# Substitutions in a helical minibinder against an Aquimarina fasciclin domain protein

The target was a fasciclin domain-containing protein from the marine bacterium Aquimarina. Its modelled binding site spanned a short helix and several nearby loops and strands, where exposed hydrophobic side chains lay among charged ones.

Target sequence: MHFKTSLHILSILGVLLFSACTPSKKSTSKDEKLIAQASILPTEEKVPTLSEIISVDVGFTKLSEMIQATEYAKKLEEEGPYTVFAPTNGALDRLPPKMLENLKKPENQEKLISVISYHIIPGLINKQDIIKAIKEYGGSVKLKTIAGDRLTASMKGDKIYLIDERGSAGRLMINDIEASNGIIHTTESVMMPN

Starting minibinder, 81 residues: GREMRRLYRRFVRKMLEVKKAVKKNNNKDSKKEVKKARKEFRKFLKEYYKYYDKQERRRERRRRRRRRRGRSKRFLRLLRQ

Computed backbone of the complex, before any changes:
């Protein structure tokens, strides 16, 4: 089972993680050794900010571009704590292409800010906090976004869903990505305010 | 779970270091290293999302089995009334 090769992932320090399905570990280039050496260097680095994580995670390139066009780039770097429900590139690709294109236009800056702010909740809300709140409030809970809008969280089975003001649902995927000034949970869908 | 989150953090740290290095010495070799590092991160994320989805399906099957047992118990109580 290749997924039990998490031990190989750890021993290679994640540099050769997905090469495990193809090349042998015997075949090393100078580039691979250089990358592995850089990965091994013990540094006492601060935990990255929300802005830093979003700016370098290759799954958030489209979100990062949108955030950089607003004041939220600075807020996610310098302020907090925030909980960010971050749509992946796949989530953004599911939007009608015309809608995504229009959000990037300068004349639609207000709408872009509205959509981005809808994904940001003041405070630190980890996965267990969300689960507890859903159970405590009878199956769903309303979260107040940074702009004051309402975003509903609910559960079906072990899966957590966000429900936007239009009634559309988006599932949380990877939870509890820790930042120095917040937490990121990834989502399958872009949540839309009214 | 825990191991995948540790690897994710390592990839983020590596990407931040690589980004700083390119700012200091932006040449053909450093651009190649960024491209390779991004490619490996992308491969990792595909597996991370796949792993997470597999775990969710396994948990869902266990919960459905327990709900069926619990629902049968509740149904039997209702019949006694």
């Amino acid at each position: 089972m290749h997924f039990k090769t998490s031990l190989h992932i750890l021993s290679i320090l994640g540099v050769l993680l997905f090469s495990a399905c193809t090349p042998s570990k015997k075949s090393t280039s100078k580039d691979e050794k250089l990358i592995a050496q850089a990965s091994i260097l013990p540094t006492e680095e601060k935990v990255p900010t929300l802005s830093e994580i979003i700016s370098v995670d290759v799954g958030f390139t489209k979100l990062s571009e949108m955030i950089q066009a607003t004041e939220y780039a600075k807020k996610l770097e310098e302020e907090g704590p925030y909980t960010v429900f971050a749509p992946t590139n796949g989530a953004l690709d599911r939007l009608p292409p015309k809608m995504l294109e229009n959000l990037k236009k300068p004349e639609n800056q207000e709408k872009l800010i509205s959509v981005i702010s809808y994904h940001i909740i003041p405070g630190l809300i980890n996965k267990q906090d969300i689960i507890k709140a859903i159970k405590e409030y009878g199956g769903s809970v309303k979260l107040k976004t940074i702009a004051g809008d309402r975003l509903t969280a609910s559960m079906k089975g072990d899966k957590i869903y966000l429900i936007d003001e239009r009634g559309s649902a988006g599932r949380l995927m990877i939870n509890d990505i820790e930042a120095s000034n917040g937490i990121i949970h990834t989502t399958e869908s872009v949540m839309m305010p009214n | 779970g825990r191991e995948m989150r540790r690897l994710y953090r390592r990839f983020v740290r590596k990407m931040l270091e690589v980004k700083k290095a390119v700012k200091k010495n932006n040449n053909k070799d450093s651009k190649k290293e960024v491209k390779k590092a991004r490619k490996e991160f992308r491969k990792f994320l595909k597996e991370y999302y796949k792993y997470y989805d597999k775990q969710e399906r396994r948990r869902e099957r266990r919960r459905r089995r327990r709900r069926r047992r619990g629902r049968s118990k509740r149904f039997l109580r209702l019949l006694r009334q």

All structures and outcomes here were predicted computationally, and none was checked by experiment.

In the starting model, the binder's first helix laid Tyr8, Val12, Met15 and Leu16 across the target patch around Ile53 and Val56. Its second helix ran from target Val58, past target Met173 and Ile174, to target Asp158. Each design below was made from the best one so far, called the parent, and compared with it. Residues belong to the binder unless identified as the target's.

## Design 1: Tyr49Ile and Glu56Gln

Tyr49Ile with Glu56Gln was predicted to diminish binding sharply. In the parent, Tyr49 on the second helix rested against target Met173 and Ile174 and hydrogen-bonded to target Thr186, while Glu56 only grazed the surface. The variant could not be placed reliably. Isoleucine lacks tyrosine's reach and hydroxyl, making it the likelier cause, although the substitutions were not separated.

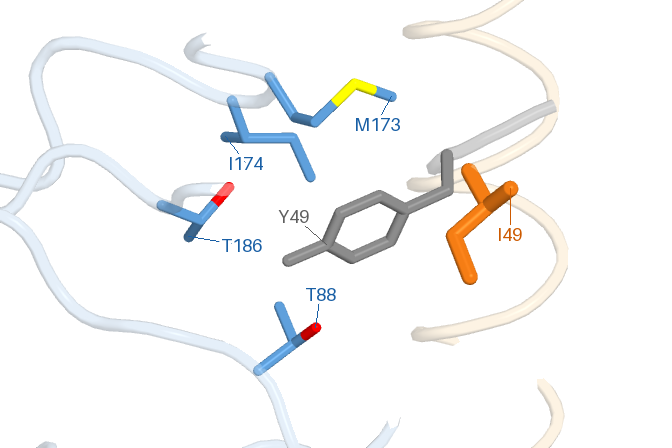
Tyr49Ile overlaid on the parent's pose near target Met173, Ile174 and Thr186, with the old side chain gray, the new one orange and target residues blue. Throughout, dashed lines are the polar contacts of just the one model drawn; the description keeps to bonds found in a majority of the models.

## Design 2: Tyr8Glu, Phe41Leu and Glu47Tyr

The calculation strongly disfavored Tyr8Glu, Phe41Leu and Glu47Tyr together, and gave no dependable complex. Tyr8 had nestled among target Ile53, Asp57 and Ile177, hydrogen-bonding to the aspartate, and Phe41 had covered target Asp57 and Val58. Glu47 had no regular partner. A glutamate at position 8 would put negative charge beside an acidic residue, and leucine at 41 may have cost further packing.

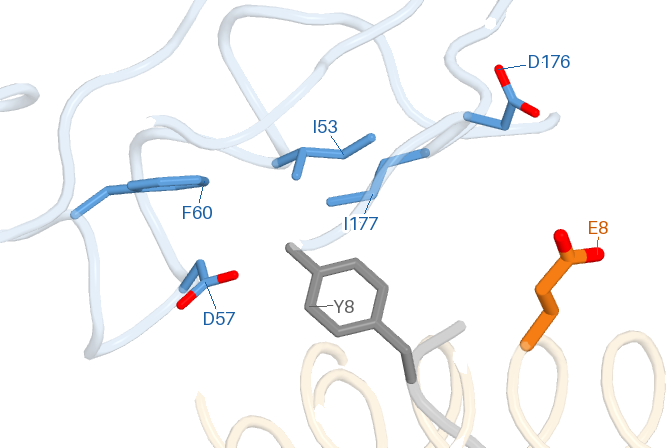
Tyr8Glu overlaid on the parent's pose near target Ile53, Asp57 and Ile177.

## Design 3: Lys43Gln, Phe44Leu and Arg63His

Combining Lys43Gln, Phe44Leu and Arg63His greatly diminished predicted binding, leaving the binder's position uncertain. Of these second-helix residues, only Arg63 had consistently met the target, lying along its Gly157 and forming a salt bridge with its Asp158. Histidine is shorter and mostly neutral, so it probably could not keep that bridge. The other substitutions may also have contributed.

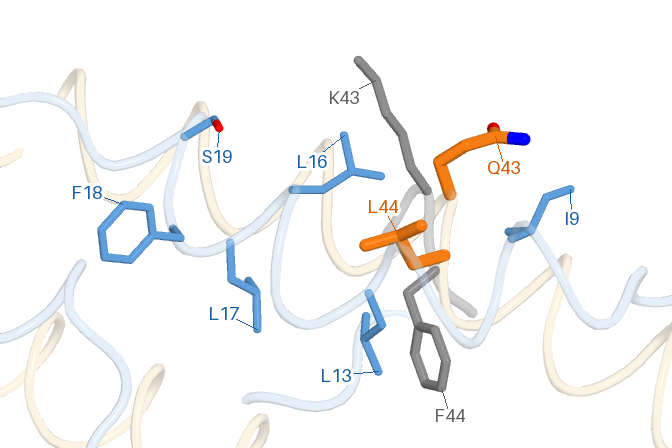
Phe44Leu and Lys43Gln with target Ile9, Leu13, Leu16 and Leu17.

## Design 4: Lys36His and Phe41Ile

Lys36His plus Phe41Ile was heavily disfavored, with no trustworthy bound arrangement. Lys36 had made no lasting contact, whereas Phe41 had lain against target Asp57 and Val58. A branched aliphatic side chain may be a poor replacement for that flat ring, which would also fit the leucine in design 2.

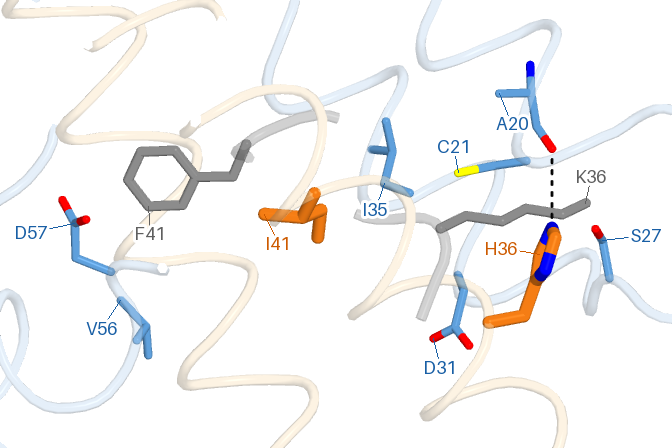
Phe41Ile and Lys36His with target residues including Val56 and Asp57.

## Design 5: Lys19Tyr, Glu33Tyr and Arg38Gln

Lys19Tyr, Glu33Tyr and Arg38Gln left predicted binding essentially unchanged, so the parent was kept. Tyr19 leaned on target Val56, which lysine had only brushed. Gln38 preserved arginine's contact with target Val58, and position 33 stayed uninvolved.

The binder shifted, bringing Lys14 onto target Leu16 and Arg42 onto target Val58. Among the losses were the salt bridge from Arg9 to target Glu178 and the packing of Tyr49 against target Met173. Gains and losses apparently balanced.

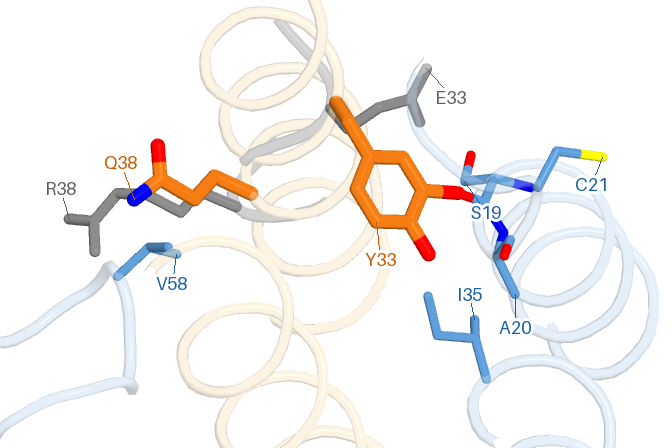
Glu33Tyr and Arg38Gln near target Ala20, Ile35 and Val58, with the parent overlaid on the new pose.

## Design 6: Val12Ile and Glu17Arg

Predicted binding diminished steeply with Val12Ile and Glu17Arg, and no convincing pose emerged. Val12 had fitted among target Pro48, Ile53 and Val56, while Glu17 had no steady partner. Isoleucine adds just one carbon, but that could crowd a snug hydrophobic patch. The charge reversal at 17, on an already very basic binder, remained another possible cause.

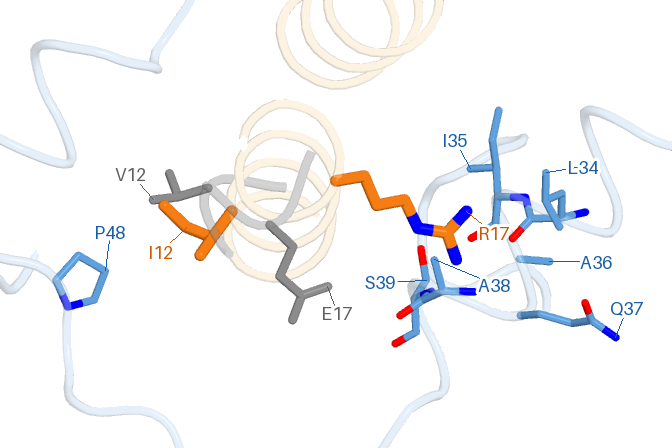
Val12Ile and Glu17Arg overlaid on the parent's pose near target Leu34 through Ser39 and Pro48.

## Design 7: Lys14Ala and Tyr49Val

Pairing Lys14Ala with Tyr49Val was strongly disfavored by the calculation, which could not settle on a complex. Lys14 had not engaged the target consistently. Valine, like isoleucine earlier, presumably fell short of covering target Met173 and Ile174, and its side chain cannot hydrogen-bond to target Thr186. Hydrophobicity alone seemed insufficient at 49.

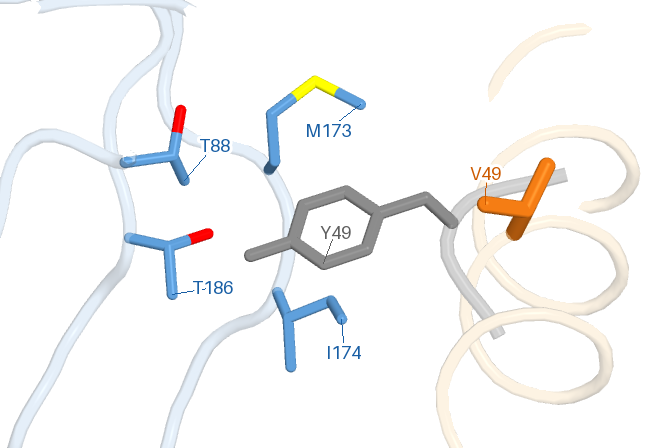
Tyr49Val overlaid on the parent's pose near target Met173, Ile174 and Thr186.

## Design 8: Lys14Arg, Arg59His and Arg67Lys

Lys14Arg, Arg59His and Arg67Lys were predicted to diminish binding severely, and the placement became unreliable. Only Arg59 had a regular contact, against target Asp158, though it also sat near the like charge of target Lys127. Losing a long cationic side chain beside the aspartate may have outweighed any relief from repulsion, but the contacts hardly explained so large an effect.

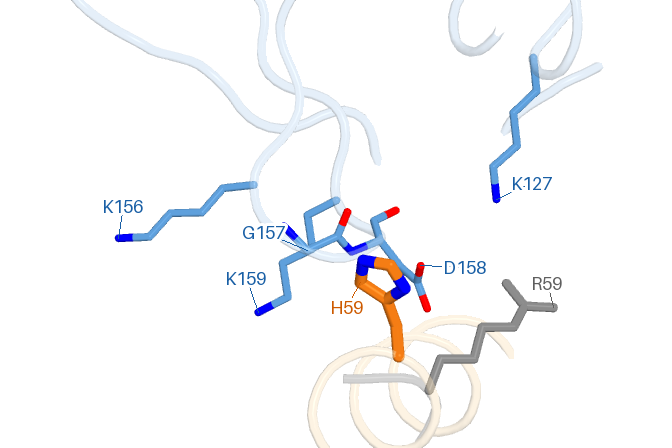
Arg59His overlaid on the parent's pose near target Lys127, Asp158 and Lys159.

## Design 9: Phe44His and Arg59Leu

Phe44His with Arg59Leu was disfavored by a wide margin and yielded no credible pose. Leucine offers no charge to complement target Asp158, consistent with a preference for arginine at 59. Phe44 had no persistent target contact, so any cost of making it more polar may have been indirect, perhaps through the binder's own packing.

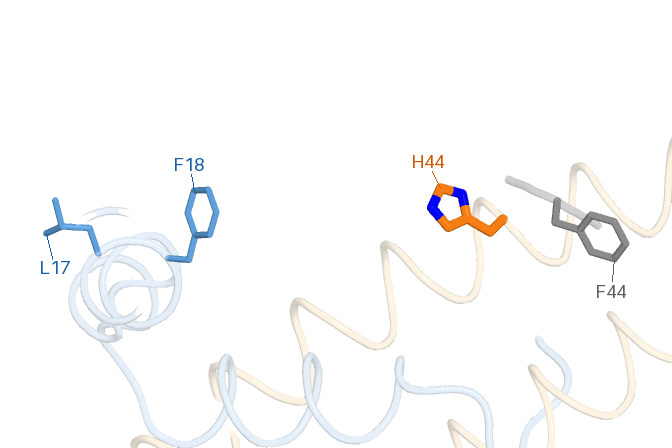
Phe44His with target Leu17 and Phe18.

## Design 10: Lys36Glu and Phe44Leu

With Lys36Glu and Phe44Leu, predicted binding was much diminished and the complex was poorly defined. Neither original residue had steadily touched the target, so the contacts did not explain this. Every design that replaced Phe44 fared badly, hinting at a structural role, but each carried other substitutions too.

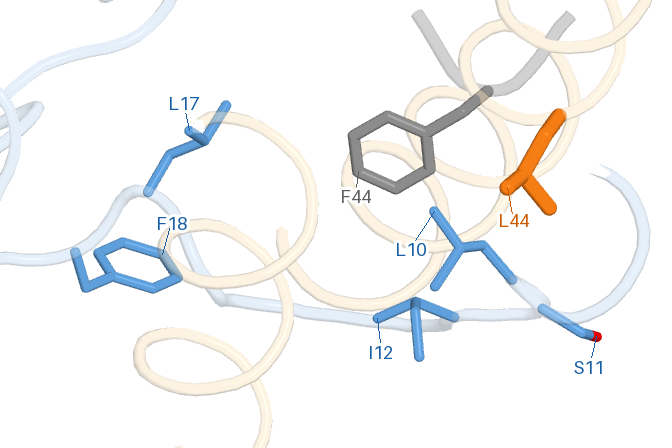
Phe44Leu with target Leu10, Ile12, Leu17 and Phe18.

## Design 11: Tyr52Gln and Gln81Asn

Tyr52Gln with Gln81Asn was predicted to boost binding, and this design became the parent. Tyr52 on the second helix had packed against target Met173 and hydrogen-bonded to its backbone and to target Asn175. Gln52 merely skimmed that methionine, and terminal residue 81 had no regular contact before or after.

The binder moved, and Glu56 gained a salt bridge with target Arg171. Meanwhile Arg9 lost its bridge to target Glu178, and Arg63 its packing against target Asp158. A smaller residue at 52 may have let the helix settle more favorably, though its effect was not isolated. A side chain with good-looking contacts can still be replaceable.

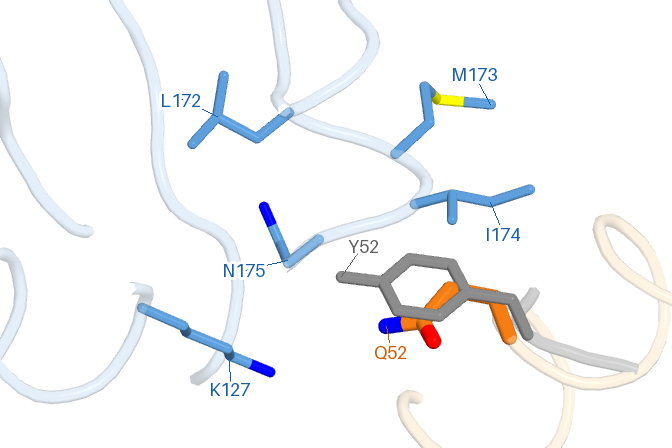
Tyr52Gln with target Met173, Ile174 and Asn175.

## Design 12: Glu17Ala, Phe41His and Asp53Gln

Against the new parent, Glu17Ala, Phe41His and Asp53Gln were strongly disfavored, with no reliable binding mode. Glu17 had lacked a steady partner, but Asp53 had formed a salt bridge with target Arg171 that neutral glutamine cannot reproduce. Histidine at 41 offered a smaller, more polar ring for covering target Asp57 and Val58. Either change could have been responsible.

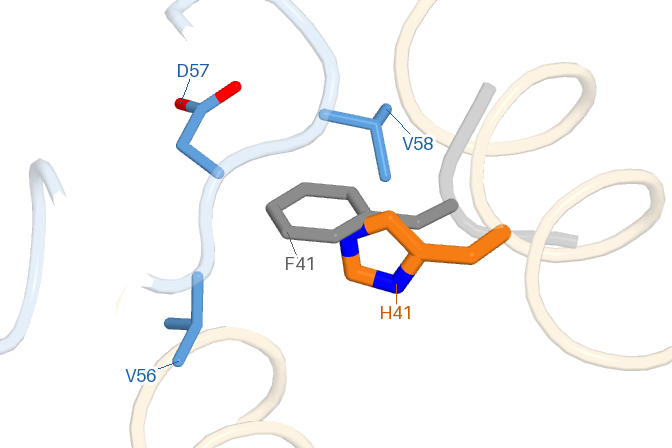
Phe41His overlaid on the parent's pose near target Val56, Asp57 and Val58.

## Design 13: Arg10Gln, Lys14Ala and Tyr48Trp

The calculation favored Arg10Gln, Lys14Ala and Tyr48Trp, and all were carried into the next parent. Trp48 lay against target Ile174 as tyrosine had. On the first helix, position 10 remained uninvolved and Ala14 lightly touched target Leu13. As the pose adjusted, Arg5 gained hydrogen bonds to the backbone of target Asn175 and Asp176, and Gln52 settled against target Ile174.

The broader indole may have covered the isoleucine better, and trimming positive charge may also have helped. The tolerance of Lys14Ala here pointed to Tyr49Val as the problem in design 7, although the parents differed.

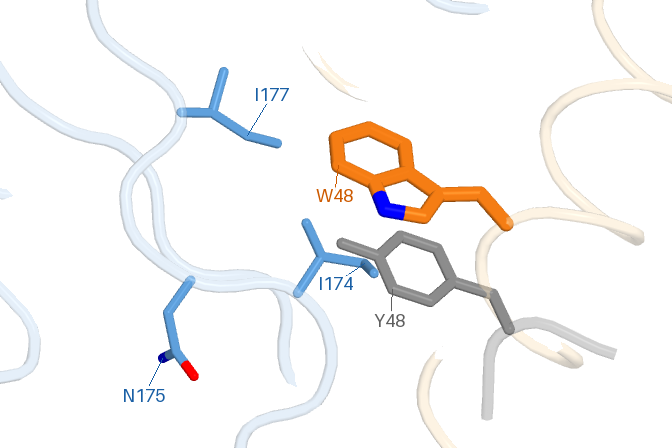
Tyr48Trp with target Ile174, Asn175 and Ile177.

## Design 14: Lys36Gln and Arg77Ala

Lys36Gln and Arg77Ala made no appreciable difference to predicted binding and were not retained. Neither second-helix position engaged the target steadily before or after, which fitted the neutral result. Arg63 picked up a contact with target Gly157 without evident benefit.

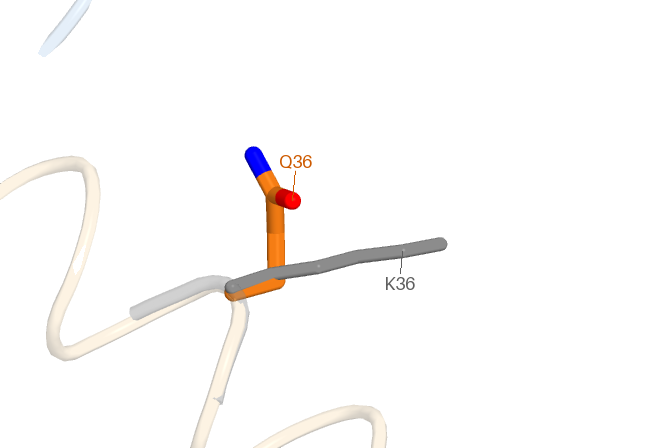
Lys36Gln, with the parent overlaid on the new pose and no target residue near enough to draw.

## Design 15: Glu17Lys, Tyr49Ala and Glu56Asp

Together, Glu17Lys, Tyr49Ala and Glu56Asp drastically diminished predicted binding, and the binder had no well-defined placement. Alanine removed the ring and hydroxyl that had met target Met173, Ile174 and Thr186. The shorter aspartate at 56 may also have struggled to reach target Arg171. Glu17 had only glanced against target Leu17, making it a less obvious cause.

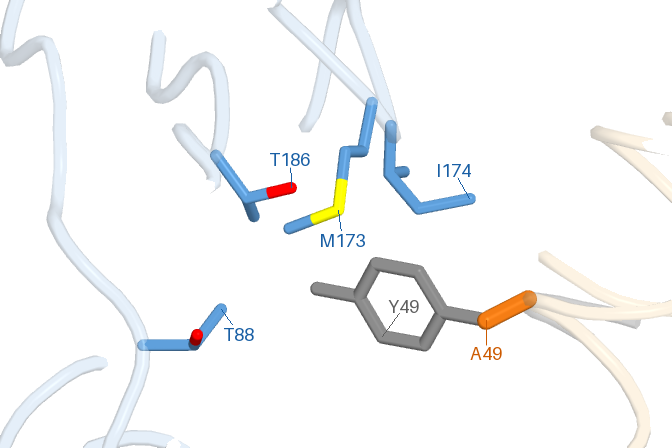
Tyr49Ala overlaid on the parent's pose near target Met173, Ile174 and Thr186.

## Design 16: Glu40His and Arg63Glu

Glu40His with Arg63Glu was disfavored by the calculation, so the parent stayed. His40 rested on target Leu17, whereas glutamate had just brushed target His8. Glu63 lost arginine's packing and salt bridge with target Asp158, as might be expected from like charges.

The shifted binder made new contacts, with Arg13 on target Glu45, Ala37 on target Leu13 and Glu60 on target Asp158. These apparently did not make up for the lost charge pair.

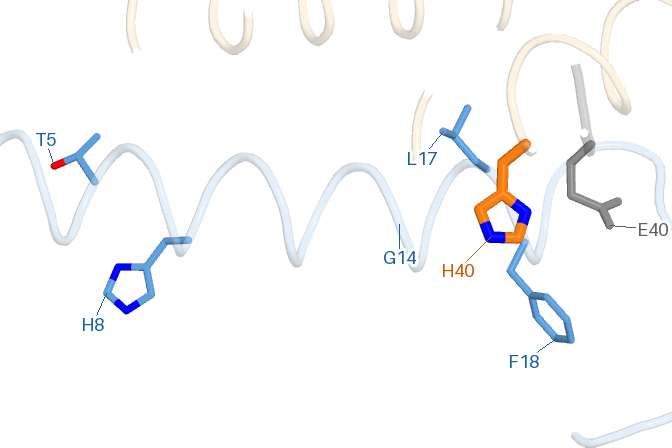
Glu40His with target His8, Leu17 and Phe18.

## Design 17: Leu16Ala, Lys19Arg and Ala37Gly

Leu16Ala, Lys19Arg and Ala37Gly were predicted to diminish binding greatly, giving no dependable complex. Leu16 had covered target Pro48, Glu52 and Val56, and Lys19 had hydrogen-bonded to target Ser55. Alanine probably left that patch underpacked. Ala37 had no steady contact, but glycine could have loosened the second helix, and a contribution from Arg19 could not be excluded.

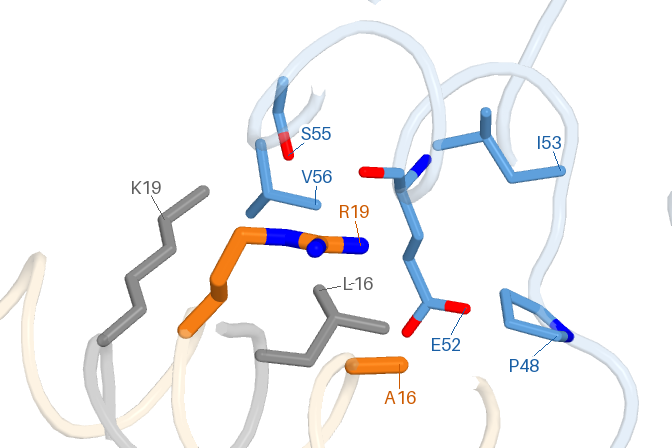
Lys19Arg and Leu16Ala overlaid on the parent's pose near target Pro48, Glu52, Ser55 and Val56.

## The final design and the target's preferences

Design 13 was the best overall and was favored over the start, with a confidently predicted interface. It carried Arg10Gln, Lys14Ala, Tyr48Trp, Tyr52Gln and Gln81Asn.

Final sequence: GREMRRLYRQFVRAMLEVKKAVKKNNNKDSKKEVKKARKEFRKFLKEWYKYQDKQERRRERRRRRRRRRGRSKRFLRLLRN

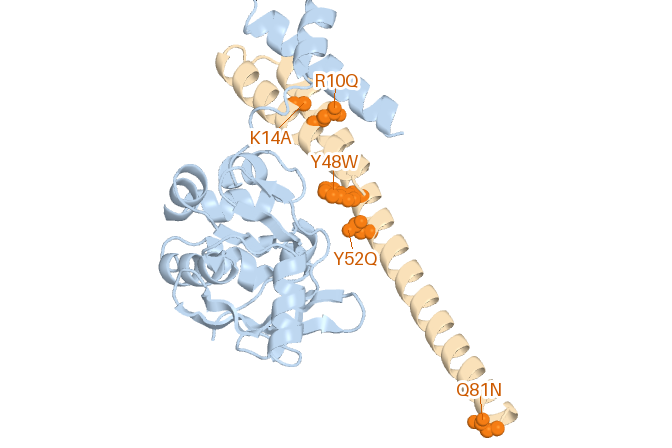
The final complex, with the target pale blue, the binder pale orange and side chains that differ from the start as orange spheres.

Because substitutions always came in groups, the preferences at single positions are inferences. On the first helix, the predictions favored keeping Tyr8, a compact Val12 and a full-sized Leu16 over the target's Pro48, Ile53 and Val56 patch, with the tyrosine hydrogen-bonding to target Asp57. On the second, they favored aromatic rings: Phe41 against target Val58, Trp48 against target Ile174, and Tyr49 reaching across target Met173 to Thr186. Glutamine suited the neighboring position 52.

Farther along, the predictions favored complementary charges, with Asp53 and Glu56 near target Arg171, and Arg59 and Arg63 near target Asp158. They disfavored designs with aliphatic residues at 41 or 49, histidine at 41, a bulkier residue at 12, a truncated one at 16, or an acid at 8 or 63. They also favored leaving Phe44 in place, even though it had no steady contact with the target.